# Substitutions in a minibinder against a DUF5615 domain-containing protein

Target, a DUF5615 domain-containing protein: MRFLANENFPLDAVEALRENGHDVAWIRIDSPGISEPQVLSRAQAENRILLTFDKYFGELAFRSQLPATTGIILFRIKAPSGSIVAEKVVKVIALRDDWYGHFSVVEDDKVRMRNLEK

Starting minibinder: MKAKVWYSEGLEKFVLYLPYNGDPYLYMAPAKIIGKIAKDFRAEGYEIEVEGSDNERVKKLIEEMELNLNQ

The target site comprised a strand (Lys110 to Asn115), nearby His102, a helical patch (Lys91, Val92, Leu95) and loop residues Arg96, Asp98 and Asp109. The 71-residue binder paired its third strand with the target's strand through backbone hydrogen bonds. Below, every residue numbered above 90 belongs to the target. All structures and outcomes were computed, and none was confirmed by experiment.

## 1. Asp23Asn + Pro24Leu + Leu26Pro

On the third strand, Asp23 hydrogen-bonded to the backbone of target Asn115, Pro24 lay against Arg96 and Met113, and Leu26 nestled among Leu95, Arg96 and Val111. The modelled interaction got weaker than that of the starting design. No reliable pose emerged. Proline lacks an amide hydrogen and may have disrupted position 26's backbone pairing with Val111, although its effect was not isolated.

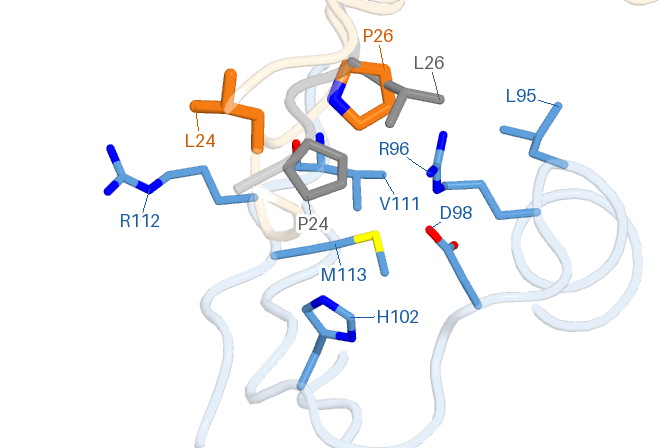
Leu26Pro and Pro24Leu on the earlier pose, with old side chains gray, new ones orange, and target residues including Leu95, Arg96, Val111 and Met113 blue. The close-ups each come from a single predicted structure, whose polar contacts are dashed; only those that persist from model to model count as bonds in the text.

## 2. Leu26Tyr

Tyrosine replaced the leucine touching target Leu95, Arg96 and Val111. This was predicted to weaken binding. The mutant could not be placed with confidence, but the larger, more polar ring may have fitted poorly.

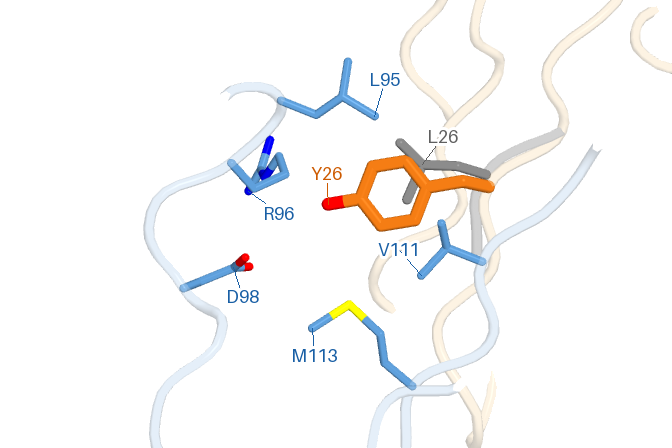
Leu26Tyr with target Leu95, Arg96 and Val111.

## 3. Pro24Lys + Met28Ile

Pro24 touched target Arg96 and Met113, while Met28, farther along the strand, touched Asp109, Lys110 and Val111. The modelled interaction got much stronger, and this mutant became the running best.

Lys24 kept the backbone pairing with Met113 and added a salt bridge to Asp98 and a hydrogen bond to His102, which plausibly outweighed repulsion from nearby Arg96. Ile28 contacted only Asp109. Elsewhere, Gly10's backbone bonded to Lys91, and Asp23 exchanged its Asn115 bond for a salt bridge to Arg112 and packing against Arg114. This mutant alone could not separate the two substitutions.

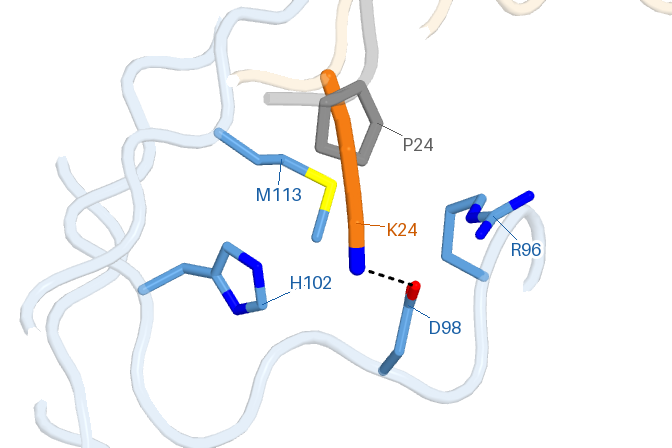
Pro24Lys with target Arg96, Asp98, His102 and Met113.

## 4. Ala31Ser

Ala31, in the first helix, had no lasting target contact. With serine there, predicted binding was essentially unchanged, and the substitution was not kept. Ser31 also stayed clear of the target, and loss of the bond from Gly10 to Lys91 carried no evident cost.

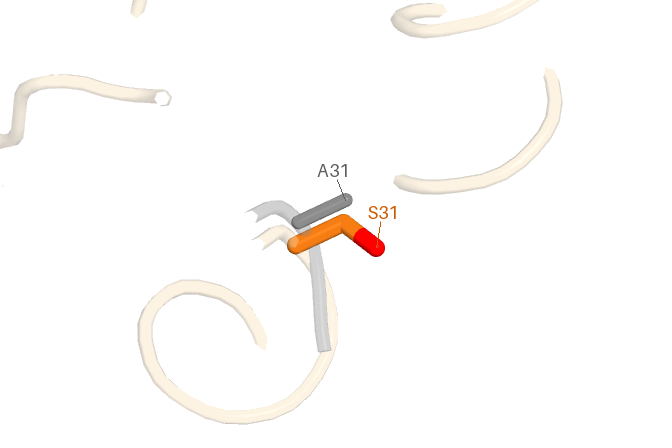
Ala31Ser, with no target residue close enough to draw.

## 5. Leu67Tyr

Leu67, in the second helix, likewise lacked a persistent target contact. Tyrosine was predicted to strengthen binding and joined the running best. It made no steady contact either, so the contacts did not explain the gain.

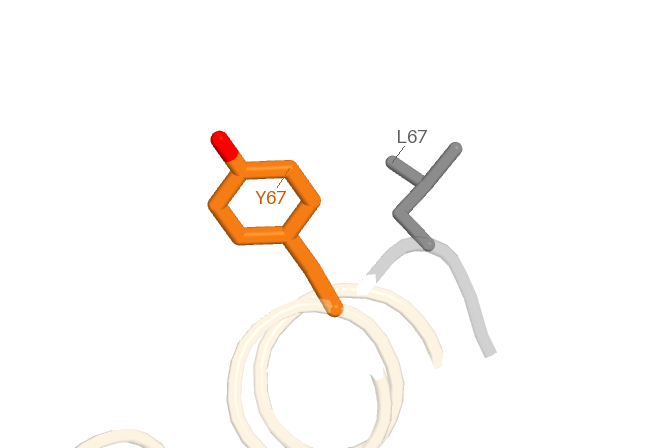
Leu67Tyr, with the old binder laid onto the new pose and no target residue nearby.

## 6. Tyr27Phe

Tyr27, on the third strand, only grazed target Asp109. Removing its hydroxyl left the modelled interaction about the same, and tyrosine stayed. Phe27 made equally faint contact, suggesting that the hydroxyl contributed little.

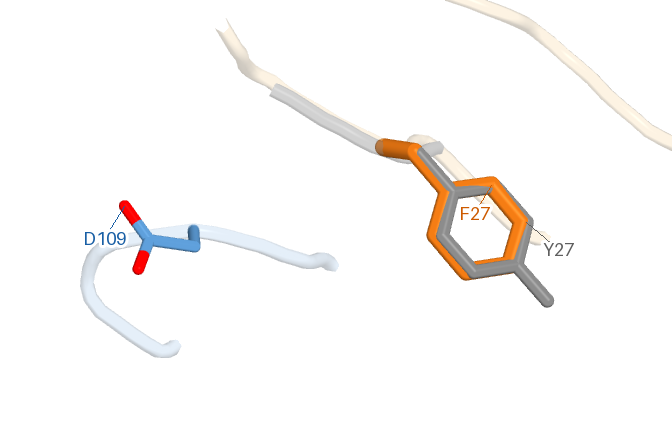
Tyr27Phe with target Asp109.

## 7. Val15Ile + Tyr25Pro

Val15, on the second strand, touched target Leu95, and Tyr25, on the third, rested against Arg112. The pair was predicted to weaken binding greatly. No dependable pose was found. Proline may have distorted the pairing strand, though Ile15 could also have contributed.

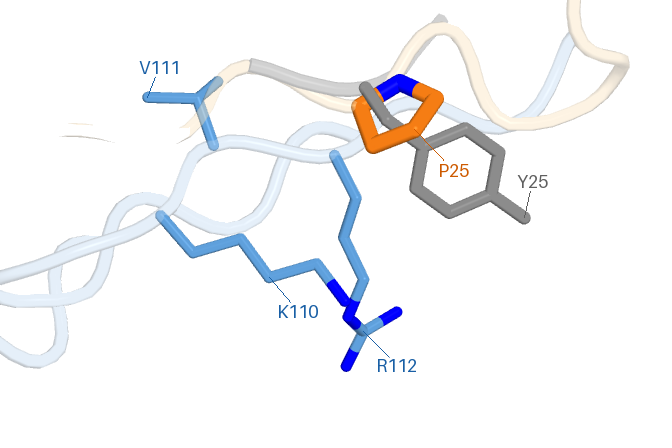
Tyr25Pro with target Lys110, Val111 and Arg112.

## 8. Asp23Leu + Leu26Met + Ile28Val

In the running best, Asp23 touched target Arg114 and again bonded to Asn115's backbone. Leu26 contacted Leu95, Arg96 and Val111, and Ile28 paired with Asp109. The modelled interaction became much weaker.

Leu23 lost the Asn115 bond, Met26 touched Trp99 instead of Leu95, and Val28 kept its pairing. Removing a negative charge beside target arginines and shifting the hydrophobic packing were both plausible causes.

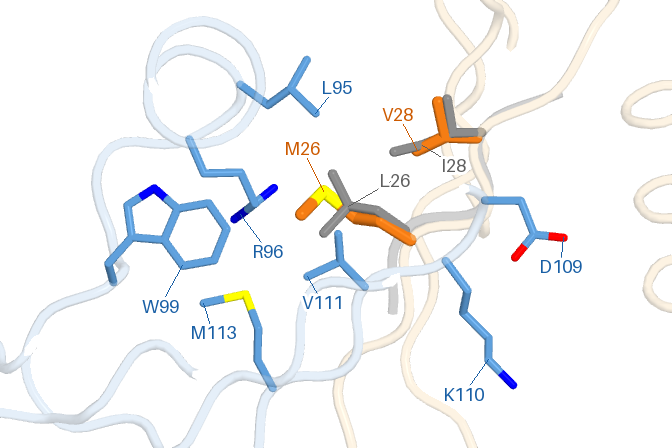
Leu26Met and Ile28Val with target Leu95, Arg96, Trp99, Asp109 and Val111.

## 9. Asp23Pro

Only the aspartate contacting target Arg114 and Asn115 changed here. Predicted binding weakened sharply. Pro23 merely brushed Met113, while Val15 lost its packing against Leu95 and Lys24 its packing against Met113. Proline probably both removed a useful polar group and disturbed the binder's seating.

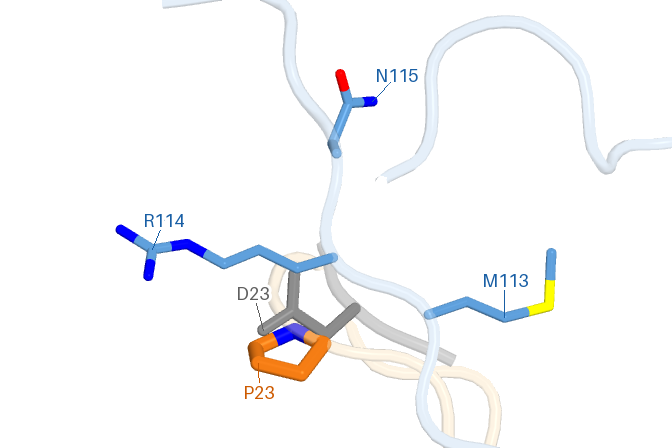
Asp23Pro with target Met113, Arg114 and Asn115.

## 10. Ser8Asp + Tyr17Phe + Pro19Val

Ser8, on the first strand, grazed target Leu95. On the second, Tyr17 lay against Arg96 and Pro19 had no regular contact. The modelled interaction got stronger, and all three substitutions entered the running best.

Asp8 now packed against Leu95, Phe17 stayed on Arg96, and Val19 remained out of contact. Tyr25 and Tyr27 both gained packing against Lys110, suggesting a snugger fit that could not be assigned to any one substitution.

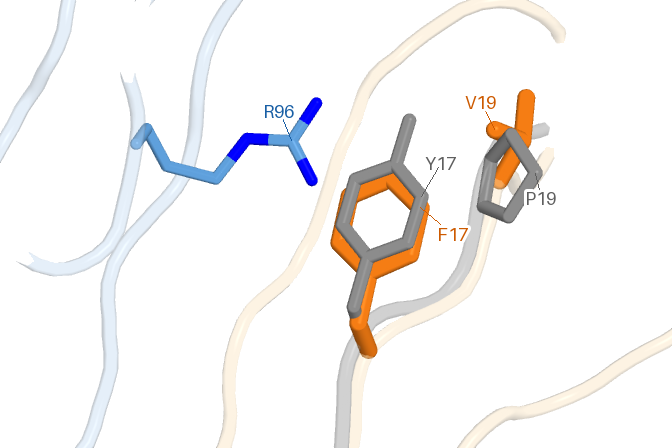
Tyr17Phe and Pro19Val with target Arg96.

## 11. Ile28Met

Ile28, which touched only target Asp109, reverted to methionine. Predicted binding held about level, so isoleucine remained. Met28 also reached Leu95, Lys110 and Val111, without evident benefit. Both residues preserved the backbone pairing, and their equivalence here suggested that Lys24 had driven the gain in mutant 3.

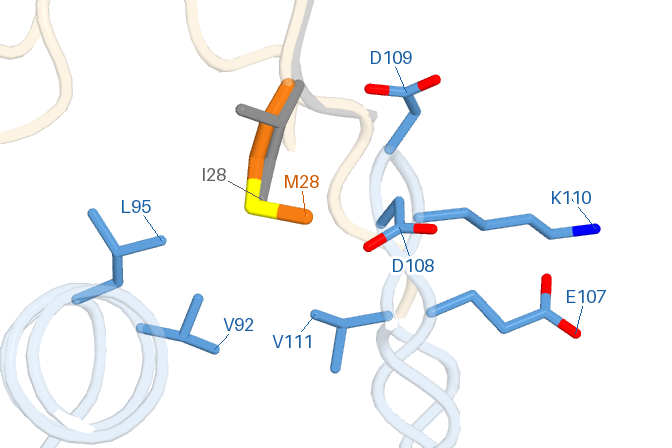
Ile28Met with target Leu95, Asp109, Lys110 and Val111.

## 12. Phe17Tyr + Tyr27Phe + Ile33Thr

Phe17 touched target Arg96, Tyr27 touched Lys110, and Ile33, in the first helix, had no steady partner. The modelled interaction hardly changed, and the running best stood. Both rings kept their packing, and Thr33 stayed out of contact. Tyr17 added a hydrogen bond to Arg96, perhaps offset by Asp8 leaving Leu95 and Tyr25 leaving Lys110.

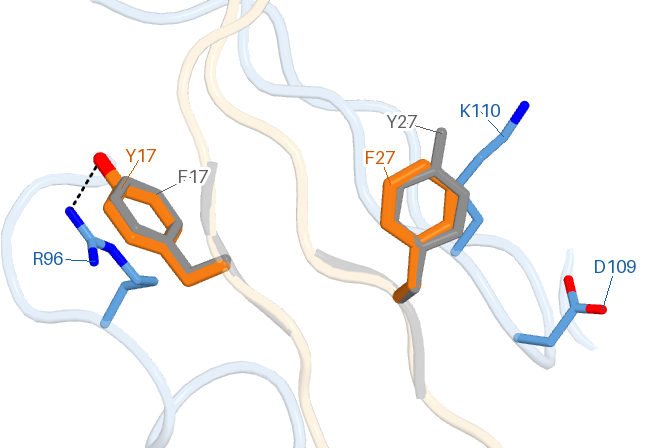
Tyr27Phe and Phe17Tyr with target Arg96, Asp109 and Lys110.

## 13. Leu26Tyr

Leu26, still against target Leu95, Arg96 and Val111, became tyrosine in this newer background. The substitution was predicted to weaken binding severely.

Tyr26 kept those contacts, reached Met113 and hydrogen-bonded to Arg96, and Leu11 gained contact with Val92. However, Phe17 lost Arg96 and Gly10 lost its bond to Lys91. The bulky ring apparently made room for itself at its neighbours' expense.

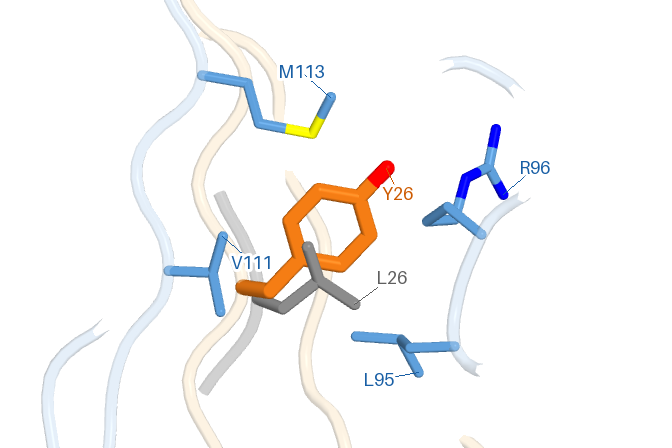
Leu26Tyr with target Leu95, Arg96, Val111 and Met113.

## 14. Phe17Val + Lys24Met + Tyr25Phe

Phe17 rested on target Arg96, Lys24 bonded to Asp98 and His102, and Tyr25 touched Lys110 and hydrogen-bonded to Arg112. Together, the substitutions made the modelled interaction weaker.

Val17 scarcely reached Arg96. Met24 packed against Arg96 and Met113 without lysine's side-chain bonds, and Phe25 retained only packing against Arg112. Any of these losses might have mattered on such a charged surface.

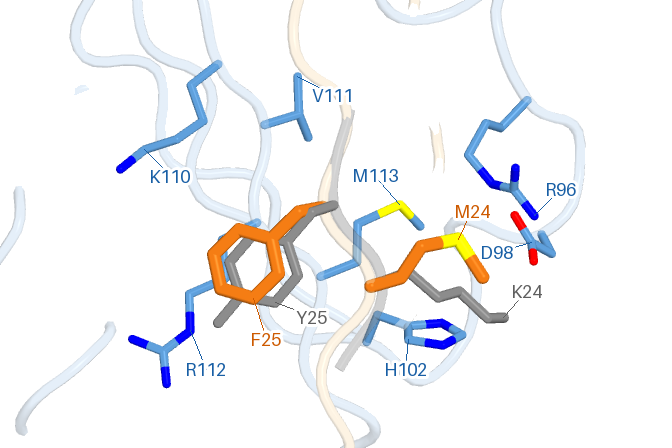
Lys24Met and Tyr25Phe with target Asp98, His102, Lys110 and Arg112.

## 15. Leu11Lys + Phe17Val + Tyr25Phe

Leu11, in a loop, leaned on target Lys91 and Leu95, while Phe17 met Arg96 and Tyr25 met Lys110 and Arg112. Predicted binding became far weaker. No trustworthy pose resulted. Beyond the substitutions shared with mutant 14, lysine may have cost hydrophobic packing and repelled Lys91.

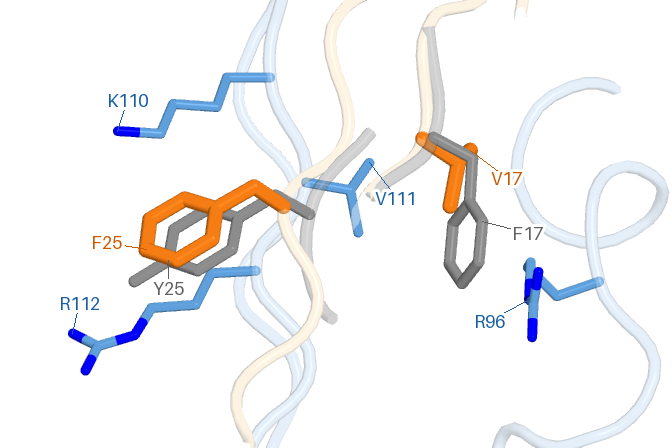
Tyr25Phe and Phe17Val on the earlier pose, with target Arg96, Lys110, Val111 and Arg112.

## 16. Phe17Tyr + Lys24His

Phe17 contacted target Arg96, and Lys24 engaged Asp98, His102 and Met113. With both replaced, the modelled interaction got weaker. Tyr17 still touched Arg96, whereas His24 kept only the Met113 contacts. Because Tyr17 had been tolerated in mutant 12, the shorter, largely uncharged histidine was the likelier cause.

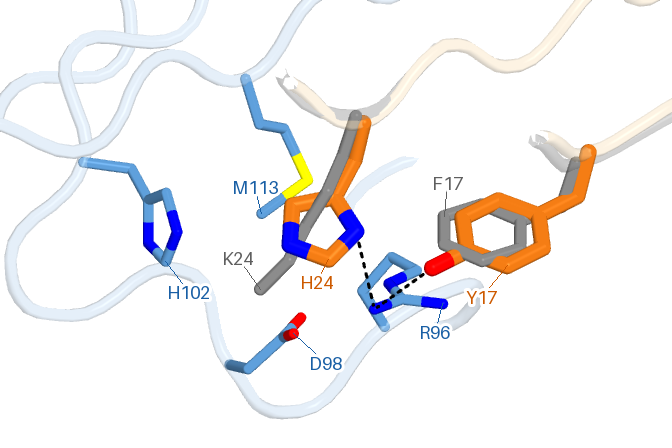
Lys24His and Phe17Tyr with target Arg96, Asp98, His102 and Met113.

## 17. Lys24Gln

Glutamine replaced the lysine that bridged target Asp98 and His102. The change was predicted to weaken binding. Gln24 hydrogen-bonded to Arg96, Asp98 and His102, but the salt bridge and Met113 packing disappeared, as did Tyr25's bond to Arg112. Neutral hydrogen bonds seemingly could not replace the charge pair, consistent with the methionine and histidine mutants.

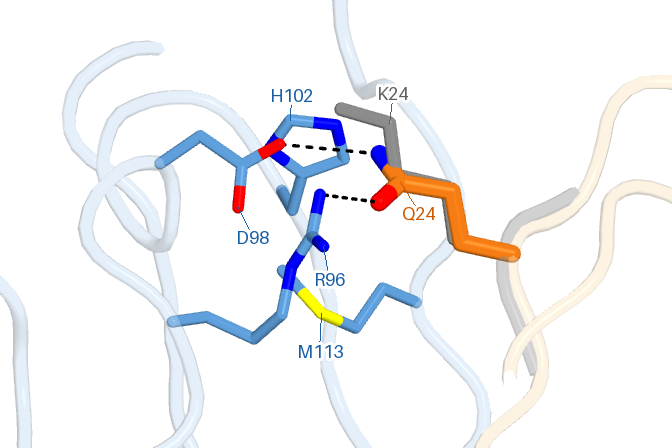
Lys24Gln with target Arg96, Asp98, His102 and Met113.

## The final design and what the target wants

Mutant 10 was the overall best, carrying Ser8Asp + Tyr17Phe + Pro19Val + Pro24Lys + Met28Ile + Leu67Tyr. Its interface was confidently modelled, and its predicted binding was much stronger than the starting design's.

Final sequence: MKAKVWYDEGLEKFVLFLVYNGDKYLYIAPAKIIGKIAKDFRAEGYEIEVEGSDNERVKKLIEEMEYNLNQ

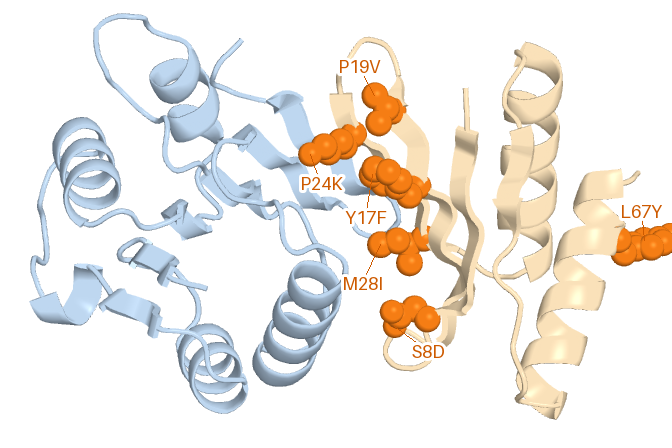
The final complex, with the target pale blue, the binder pale orange and the substituted side chains as orange spheres.

The predictions favored a third strand whose positions 24, 26 and 28 paired with the backbone of target Met113, Val111 and Asp109. Along it, they preferred aspartate at 23 near Arg112 and Arg114, lysine at 24 reaching Asp98 and His102, and leucine at 26 against Leu95, Arg96 and Val111. Combined substitutions gave less direct support for tyrosine at 25 on Arg112, an aromatic ring at 17 on Arg96, and leucine at 11 on the helical patch. Position 27 accepted tyrosine or phenylalanine, and 28 isoleucine or methionine. Tyr67 was favored for reasons the contacts did not reveal.

The predictions disfavored tyrosine at 26, neutral replacements for Lys24, and mutants with proline at 23, 25 or 26. Matching charge and size along an intact pairing strand appeared to matter more than adding contacts.